# Design review: an antibody Fv against single-stranded DNA-binding protein

The target is single-stranded DNA-binding protein from Pterygota, possibly one domain of it.

Target sequence: MEKTLNEVTLLGRVGGEPQKRGTEEHPVVIFSLATHTNYKYDTGEFVQRTDWHRICVFKPTLRDTVYTYLKKGQRVYVSGRLTYGEIKDEAGNPRTTTAIVADDVIFFQSDSS

Starting Fv, with heavy (H:) and light (L:) chains each numbered sequentially: VH: EVQLQQSGAELVRPGASVKLSCTGSGFLIKNKLTHWVKQRPEQGLEWIGRIFPRVDIIKYDPKFQGKATMTADTSSNTAYLQLSSLTSEDTAVYYCARSEDPTLAYWGQGTTLTVSS VL: DIVMTQSQKFMSTSVGDRVSVTCKASQNIKKYLAWYQQKPGQSPKALIYSVSKRASGVPDRFTGSGSGTDFTLTISNVQSEDLAEYFCQQPFSDVLTFGAGTKLELK

Predicted complex (target, then binder):
């Protein structure tokens, strides 16, 4: 079997309170993470763009830690892999979704920062 | 197996500087938080700060700013604590520790620093 | 900084007894509380996190309770190997702080 590589690292700020999802047999904790990119156009203009990433945490101990401690606005480092899924929109049409399955989440600030 | 191996005991004179080391095995320090903790019998455990080498994020307890400098060398998998302008108050055991969910789960064996004339 | 106060420096006990070590935070730290054990000549060892969750390999006789500002580590059926110093610690703020420690001694 040929080796492949799927690695994502992110450093950003948490957008909202983490949420529990999934089933008793396959629990997951989900949160959003914002990262920023600065562009300089050929005109000399600077623009900042914000990208929102869906982070899924399945590992039991990490999942519990994220749910217990992670707060909105907190700065975190995430290491994981990119995954794709499918949901249906309101019209019943399939839509591709993306998420990062976290292997590690490192917190840098408490909820008071 | 995750381990943190600290450098040996130090005997230094007041006014000098010293650099203590903490080498990881079984993991890459680049991808983890390394904490430093000072212990004196009457003072208990005092957190000095933490360093995350991957993106060079460092936090000190304000009490140790100017006294302590944390660095890391990812090629040797070693974190360092430098202490400057040493006084008798710096005589202590210094630990490095790695956090995991959300405790200081792995500790080095400690380095005894003695500051004496 | 958040001050963590362990009001008793020493506690005497006997094997088989139940003992409680207390810790008070200078402000509400919710459930952001850990306990560490340190035996003479050894590094600290994590016992409890999130107030009441035992770290891996920690016996059931160690239990934690409390919330907000008042926290307790309880050791049921004290064993001789439990004779050590116990520190509470808060990871609530950016600056971690520890209690001054409580030494558990055998009568």

Every structure and every effect on binding described here comes from computation rather than experiment.

## Step 1. L:K31R and L:F92K

L:Lys31 in CDR-L1 only brushes target Tyr69, and L:Phe92 in CDR-L3 only brushes target Ser110. Replacing them with arginine and lysine is expected to make little difference, so the starting design remains the parent. L:Arg31 still grazes Tyr69 and L:Lys92 grazes target Gln109, which suggests that neither finds a firm partner here.

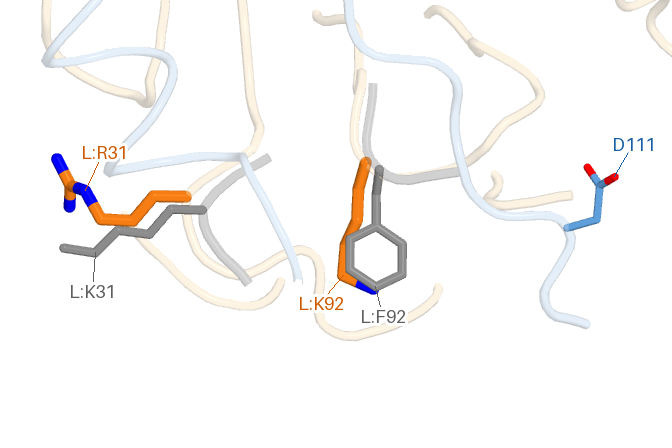
L:F92K and L:K31R near target Asp111, with old side chains in gray, new ones in orange and target residues in blue. Dashes in these pictures mark polar contacts in a single prediction; the discussion ignores those that don't recur across predictions.

## Step 2. H:I57V

This edit trims one carbon from H:Ile57, a CDR-H2 residue lying against target Leu11 and Phe108. It is expected to hurt and is dropped. Valine keeps Phe108 but no longer reaches Leu11, probably leaving this hydrophobic patch less well covered.

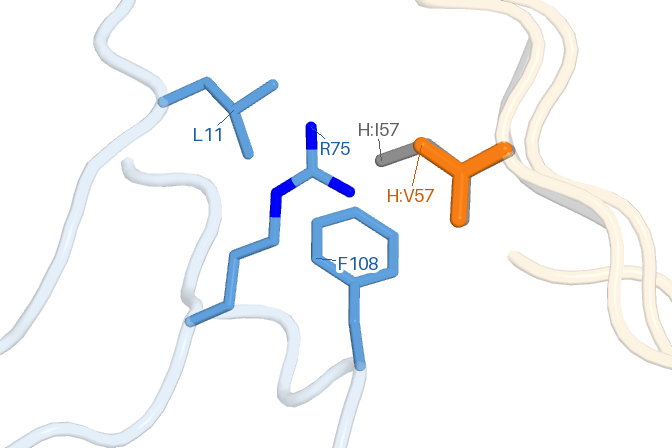
H:I57V with target Leu11, Arg75 and Phe108.

## Step 3. H:N31H and H:R50G

H:Asn31 in CDR-H1 sits at the edge of target Tyr77, Asp104 and Ile106, while H:Arg50 in CDR-H2 lightly touches target Phe108 and Gln109. The pair is expected to hurt badly, and the parent stands. Histidine keeps the same marginal contacts, whereas glycine makes no lasting one. Removing the large arginine may leave a gap or loosen the loop, but the two effects cannot be separated.

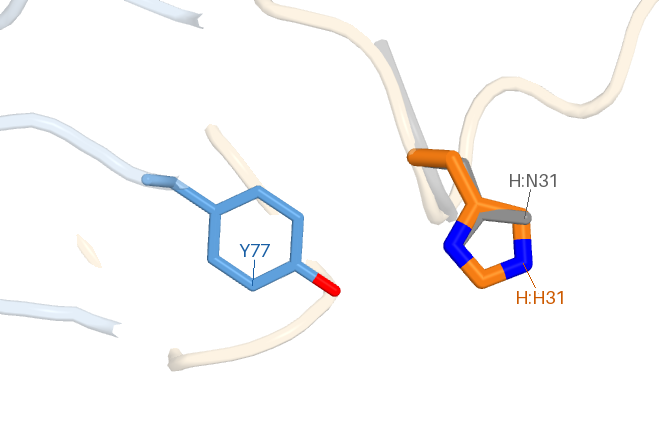
H:N31H beside target Tyr77.

## Step 4. H:L33H, H:F52L, H:D101Y and L:F92N

H:Leu33 rests on target Ile106, H:Phe52 on target Tyr77, Ile106 and Phe108, and H:Asp101 in CDR-H3 on target Thr61. L:Phe92 grazes target Ser110. Changing all four is expected to hurt severely, and none is kept. The variant cannot be placed reliably on the target, so its contacts are unknown. A more polar residue and a smaller one around Ile106 plausibly undermine the hydrophobic center of the interface.

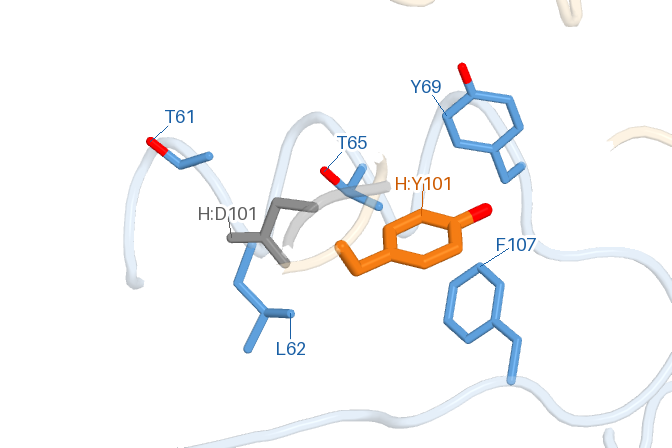
H:D101Y laid onto the parent's pose, with target Thr61, Leu62, Thr65, Tyr69 and Phe107.

## Step 5. H:P102L and L:D94E

H:Pro102 in CDR-H3 lies against target Tyr69, and L:Asp94 in CDR-L3 against target Gln109. Predicted binding stays about level with these edits, and the parent is retained. Leucine reaches target Phe107 as well as Tyr69, while glutamate keeps Gln109. The contacts do not explain why the added packing brings no net gain.

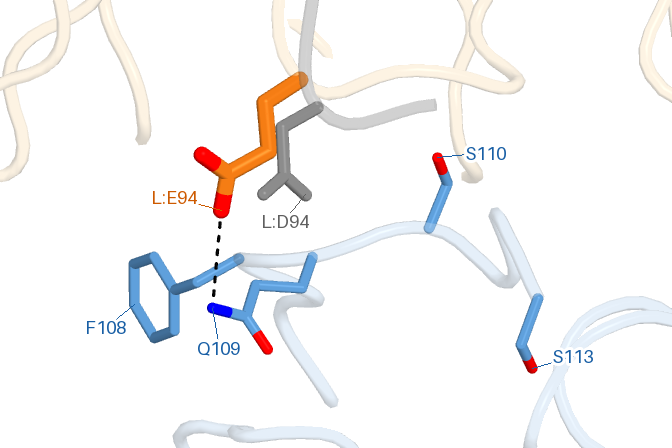
L:D94E with target Phe108, Gln109, Ser110 and Ser113.

## Step 6. H:D56N

The edit removes a negative charge from H:Asp56, which lies in CDR-H2 without a stable target contact. No appreciable effect is expected, and the parent stays. Asparagine makes no lasting contact either, consistent with a position outside the interface.

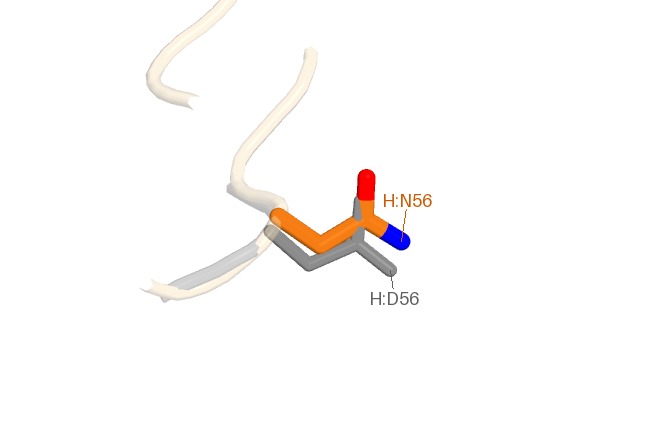
H:D56N, with no target residue near enough to draw.

## Step 7. L:F92V and L:D94E

Both edits fall in CDR-L3, where L:Phe92 skims target Ser110 and L:Asp94 leans on target Gln109. They are expected neither to help nor to hurt, and are left behind. Valine grazes Gln109 and glutamate stays against it. Nearby, L:Tyr32 trades its hydrogen bond to the target Tyr69 backbone for packing against Thr68, changes that may roughly cancel.

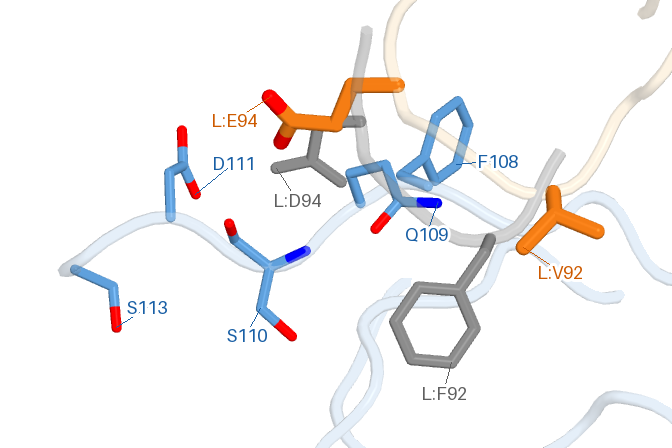
L:D94E and L:F92V with target Phe108, Gln109, Ser110, Asp111 and Ser113.

## Step 8. H:F52Y and H:D101E

H:Phe52, which covers target Tyr77, Ile106 and Phe108, gains a hydroxyl, and H:Asp101, against target Thr61, grows by one carbon. Together the edits are expected to hurt, so they are discarded. Tyrosine keeps the same partners and H:Val55 picks up Tyr77, but glutamate moves from Thr61 to target Phe107. Either a hydroxyl or a carboxylate in hydrophobic surroundings could account for the cost.

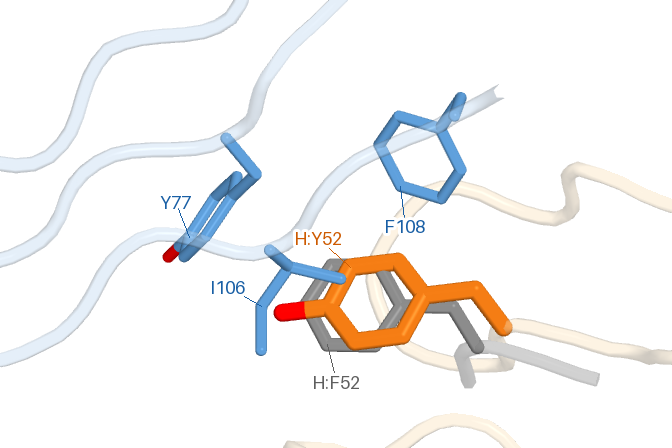
H:F52Y among target Tyr77, Ile106 and Phe108.

## Step 9. H:L28R, H:P102M, L:F92K and L:S93G

H:Pro102 contacts target Tyr69 and L:Phe92 grazes target Ser110, while H:Leu28 and L:Ser93 have no regular target partner. The combination is expected to help, and it becomes the parent.

H:Met102 spans target Tyr69 and Phe107. L:Lys92 lies against target Asp111, pairs with it backbone to backbone, and makes further hydrogen bonds to the main chain of Asp111 and Ser113. L:Gly93 brushes Ser110. New hydrogen bonds also join L:Lys30 to Ser113, L:Tyr32 to Asp111 and H:Asp101 to Thr61, while L:Asp94 leaves Gln109.

The likely gain is capture of the target's polar C-terminal tail. L:F92K does not achieve this in step 1, so the neighboring glycine may supply the flexibility it needs, although no edit is isolated here.

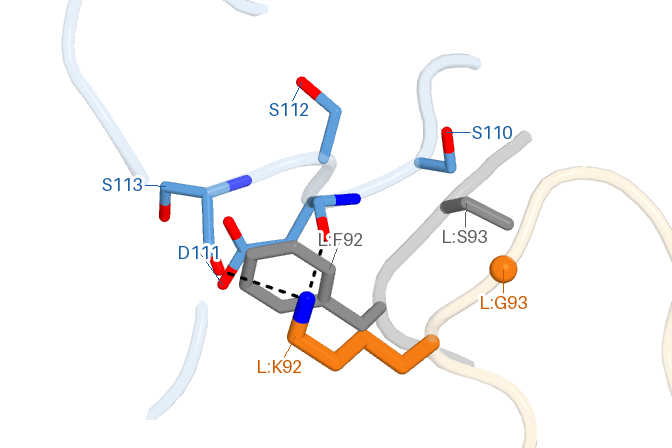
L:F92K and L:S93G with target Ser110, Asp111, Ser112 and Ser113.

## Step 10. H:N31L, H:L33Q, H:R54F and L:D94I

In the new parent, H:Leu33 covers target Ile106 and Phe108, with H:Asn31 at the rim near Tyr77. H:Arg54 hydrogen-bonds to target Thr9 and leans on Tyr77, and L:Asp94 hydrogen-bonds to target Ser110. These four edits are expected to hurt greatly and are rejected. No dependable pose emerges. Possibly the polarity is mismatched, since two hydrogen-bonding side chains turn hydrophobic while a packing leucine turns polar.

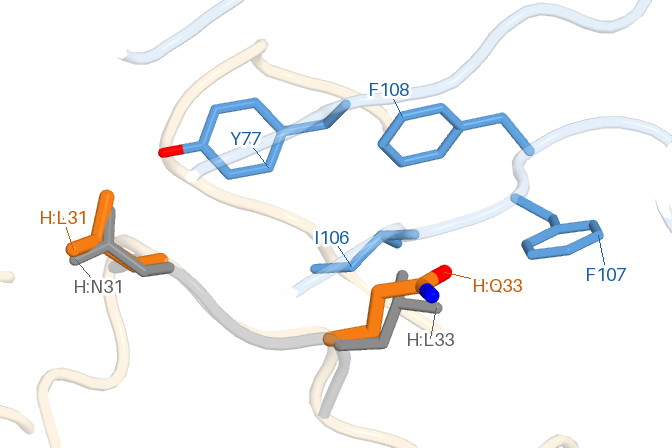
H:L33Q and H:N31L laid onto the parent's pose, with target Tyr77, Ile106, Phe107 and Phe108.

## Step 11. L:K30H and L:Y32N

In CDR-L1, L:Lys30 forms a salt bridge with target Asp111 and a hydrogen bond with Ser113. L:Tyr32 touches target Tyr69 and Asp111, hydrogen-bonding to the latter. Replacing both is expected to hurt, so the parent is unchanged.

Histidine has no lasting contact, and asparagine keeps only Tyr69. Hydrogen bonds from L:Lys31 and L:Ser50 to Tyr69 and from H:Arg54 to Thr9 disappear, and H:Asp101 approaches the like-charged target Asp104. These changes probably outweigh new packing by H:Met102 on target Thr65 and L:Tyr49 on Thr61.

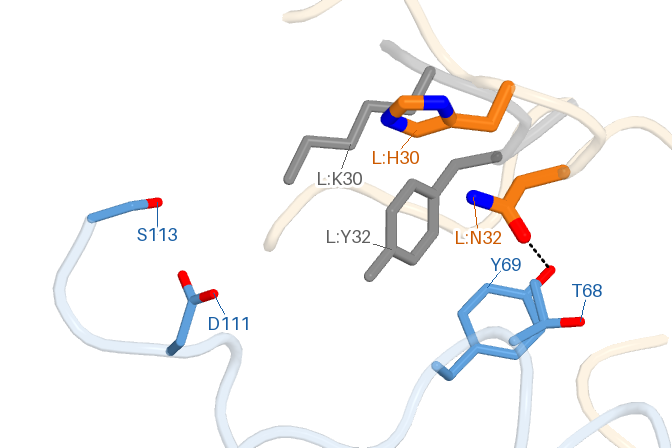
L:Y32N and L:K30H with target Thr68, Tyr69, Asp111 and Ser113.

## Step 12. L:D94Y

Tyrosine replaces L:Asp94, the hydrogen-bond partner of target Ser110. The edit is expected to hurt and is not kept. The ring finds no stable contact, L:Lys30 loses its links to target Asp111 and Ser113, and L:Tyr32 loses its hydrogen bond to Asp111. The aspartate appears to hold the tail where CDR-L1 can reach it.

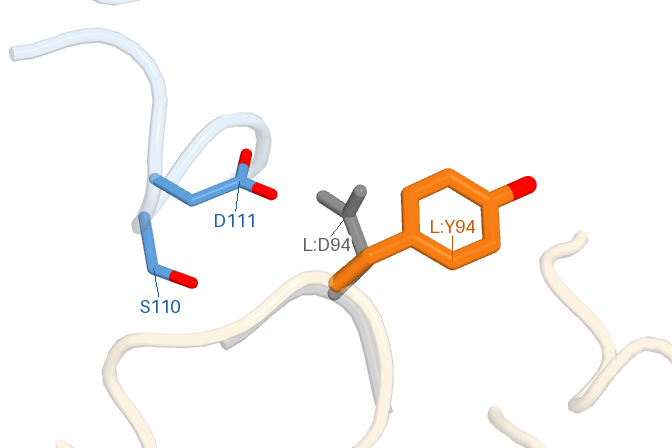
L:D94Y near target Ser110 and Asp111.

## Step 13. H:N31H, H:R50L, H:F52Y and L:S50Y

H:Arg50 hydrogen-bonds to the backbone of target Phe108, and L:Ser50 in CDR-L2 to target Tyr69. H:Phe52 covers target Tyr77, Ile106 and Phe108, with H:Asn31 at the margin. This set is expected to hurt substantially, and the parent holds. The modelled placement is too uncertain to give new contacts. Lost hydrogen bonds or crowding by the tyrosines may contribute, and all three heavy-chain positions also figure in the setbacks of step 3 or step 8.

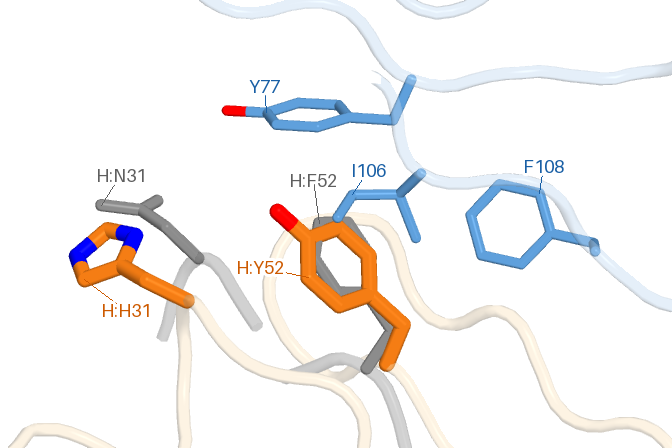
H:F52Y and H:N31H with target Tyr77, Ile106 and Phe108.

## Step 14. H:F52I, H:I57H, L:K92V and L:D94T

H:Phe52 and H:Ile57 meet at target Phe108, while L:Lys92 and L:Asp94 hold target Ser110, Asp111 and Ser113. Editing both areas is expected to hurt badly, and the variant is set aside. Without a trustworthy pose the cause is uncertain, but the edits may disturb the hydrophobic patch and the tail at once.

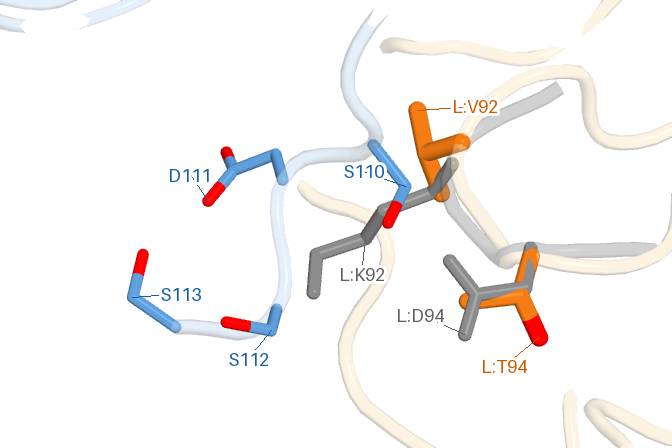
L:K92V and L:D94T laid onto the parent's pose, with target Ser110 through Ser113.

## Step 15. H:D56N and L:K31R

H:Asp56 still lacks a target partner, and L:Lys31 hydrogen-bonds through its backbone to target Tyr69. On this parent the two edits are expected to help, and both are carried forward. H:Asn56 stays off the target and L:Arg31 keeps the same bond, so the contacts do not explain the gain. Neither edit shows a benefit earlier, in steps 1 and 6, suggesting that the pairing or the changed background matters.

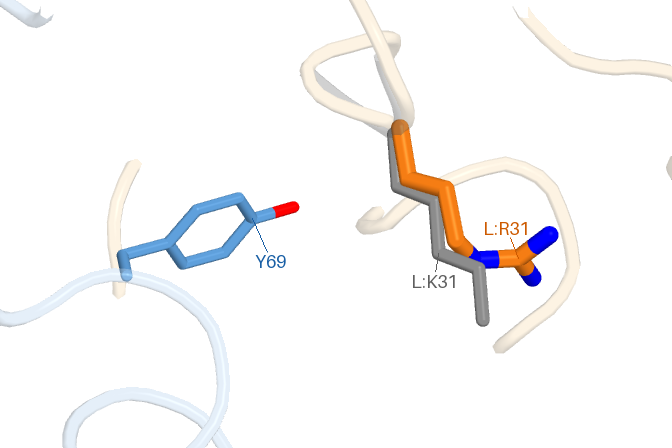
L:K31R beside target Tyr69.

## Step 16. H:E100K

This edit reverses the charge of H:Glu100, a CDR-H3 residue with no persistent target contact. It is expected to help, giving a new parent. Lysine only skims target Thr61. Elsewhere H:Asn31 gains a hydrogen bond to target Tyr77, and H:Ile57 slips off Leu11. The benefit may be electrostatic, since the site includes the acidic target residues Asp64 and Asp104.

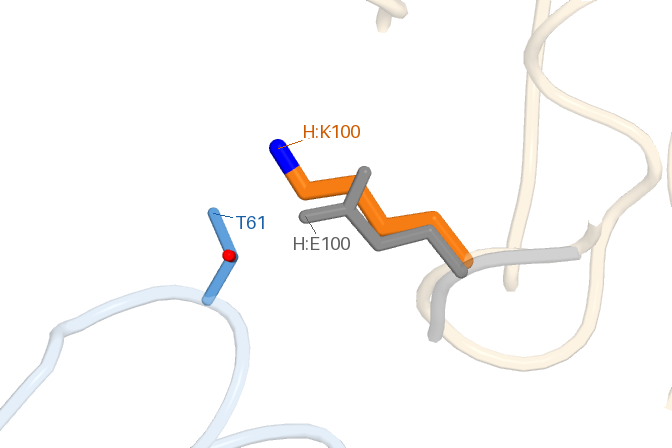
H:E100K near target Thr61.

## Step 17. H:N31R

Arginine replaces H:Asn31, now hydrogen-bonded to target Tyr77. The expected effect is negligible, so asparagine stays. Arginine keeps the bond and adds packing against the ring. H:Arg54 also settles against Tyr77 but loses its hydrogen bonds to it and to target Thr9, while H:Ile57 regains Leu11. The gains and losses seem to balance.

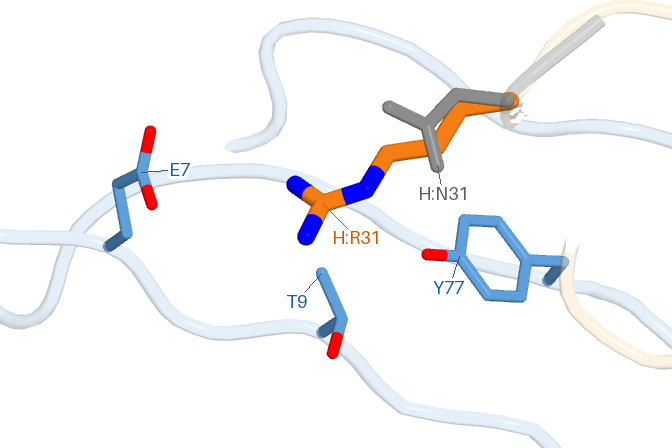
H:N31R with target Glu7, Thr9 and Tyr77.

## Step 18. H:I29M

H:Ile29 in CDR-H1 has no sustained contact with the target. Methionine is expected to leave binding much as it is and is not adopted. It too stays clear of the target, which probably explains why the swap matters so little.

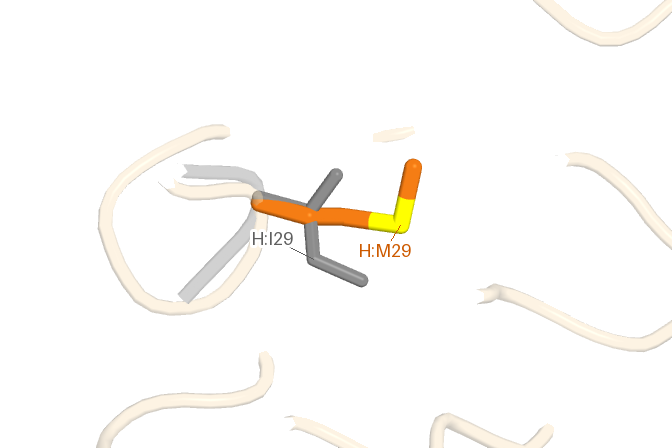
H:I29M, with no target residue close enough to show.

## The final design

The best design is the parent from step 16: VH: EVQLQQSGAELVRPGASVKLSCTGSGFRIKNKLTHWVKQRPEQGLEWIGRIFPRVNIIKYDPKFQGKATMTADTSSNTAYLQLSSLTSEDTAVYYCARSKDMTLAYWGQGTTLTVSS VL: DIVMTQSQKFMSTSVGDRVSVTCKASQNIKRYLAWYQQKPGQSPKALIYSVSKRASGVPDRFTGSGSGTDFTLTISNVQSEDLAEYFCQQPKGDVLTFGAGTKLELK

It carries H:L28R, H:D56N, H:E100K, H:P102M, L:K31R, L:F92K and L:S93G. Together these are expected to help greatly relative to the start, and the interface is predicted with confidence.

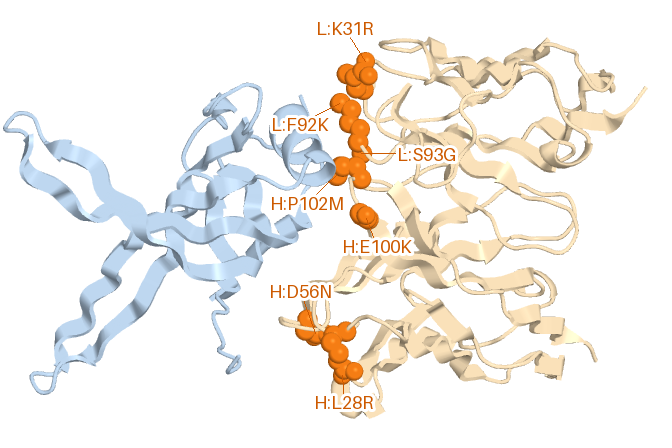
The whole final complex, with the target in pale blue, the binder in pale orange and side chains that differ from the start as orange spheres.

## What this target wants from a binder

On the target's strands, the predictions favor hydrophobic cover for Leu11, Tyr77, Ile106 and neighboring Phe108, supplied by H:Leu33, H:Phe52, H:Val55 and H:Ile57. Polar partners surround this patch: H:Lys32 for target Asp104, H:Arg54 for Thr9 and Tyr77, H:Asn31 for Tyr77, and H:Arg50 for the Phe108 backbone.

Along the target's helix, the favored design places hydrophobic H:Met102 against Tyr69 and nearby Phe107. L:Ser50 and the L:Arg31 backbone hydrogen-bond to Tyr69, H:Asp101 bonds to Thr61 and Thr65, and L:Lys53 pairs with Asp64. Lysine is preferred to glutamate at H:100, the only gain traced to a single edit.

For the target's tail, the predictions favor charged and hydrogen-bonding side chains: L:Lys30, L:Tyr32 and L:Lys92 around Asp111, with L:Gly93 alongside and L:Asp94 holding Ser110.

The clearest things to avoid are shortening H:Ile57 to valine and putting tyrosine at L:94, each expected to hurt on its own. The predictions also disfavor polar residues at H:33 and replacement of H:Arg50, H:Phe52, L:Lys30 or L:Tyr32, although that evidence comes only from combined edits.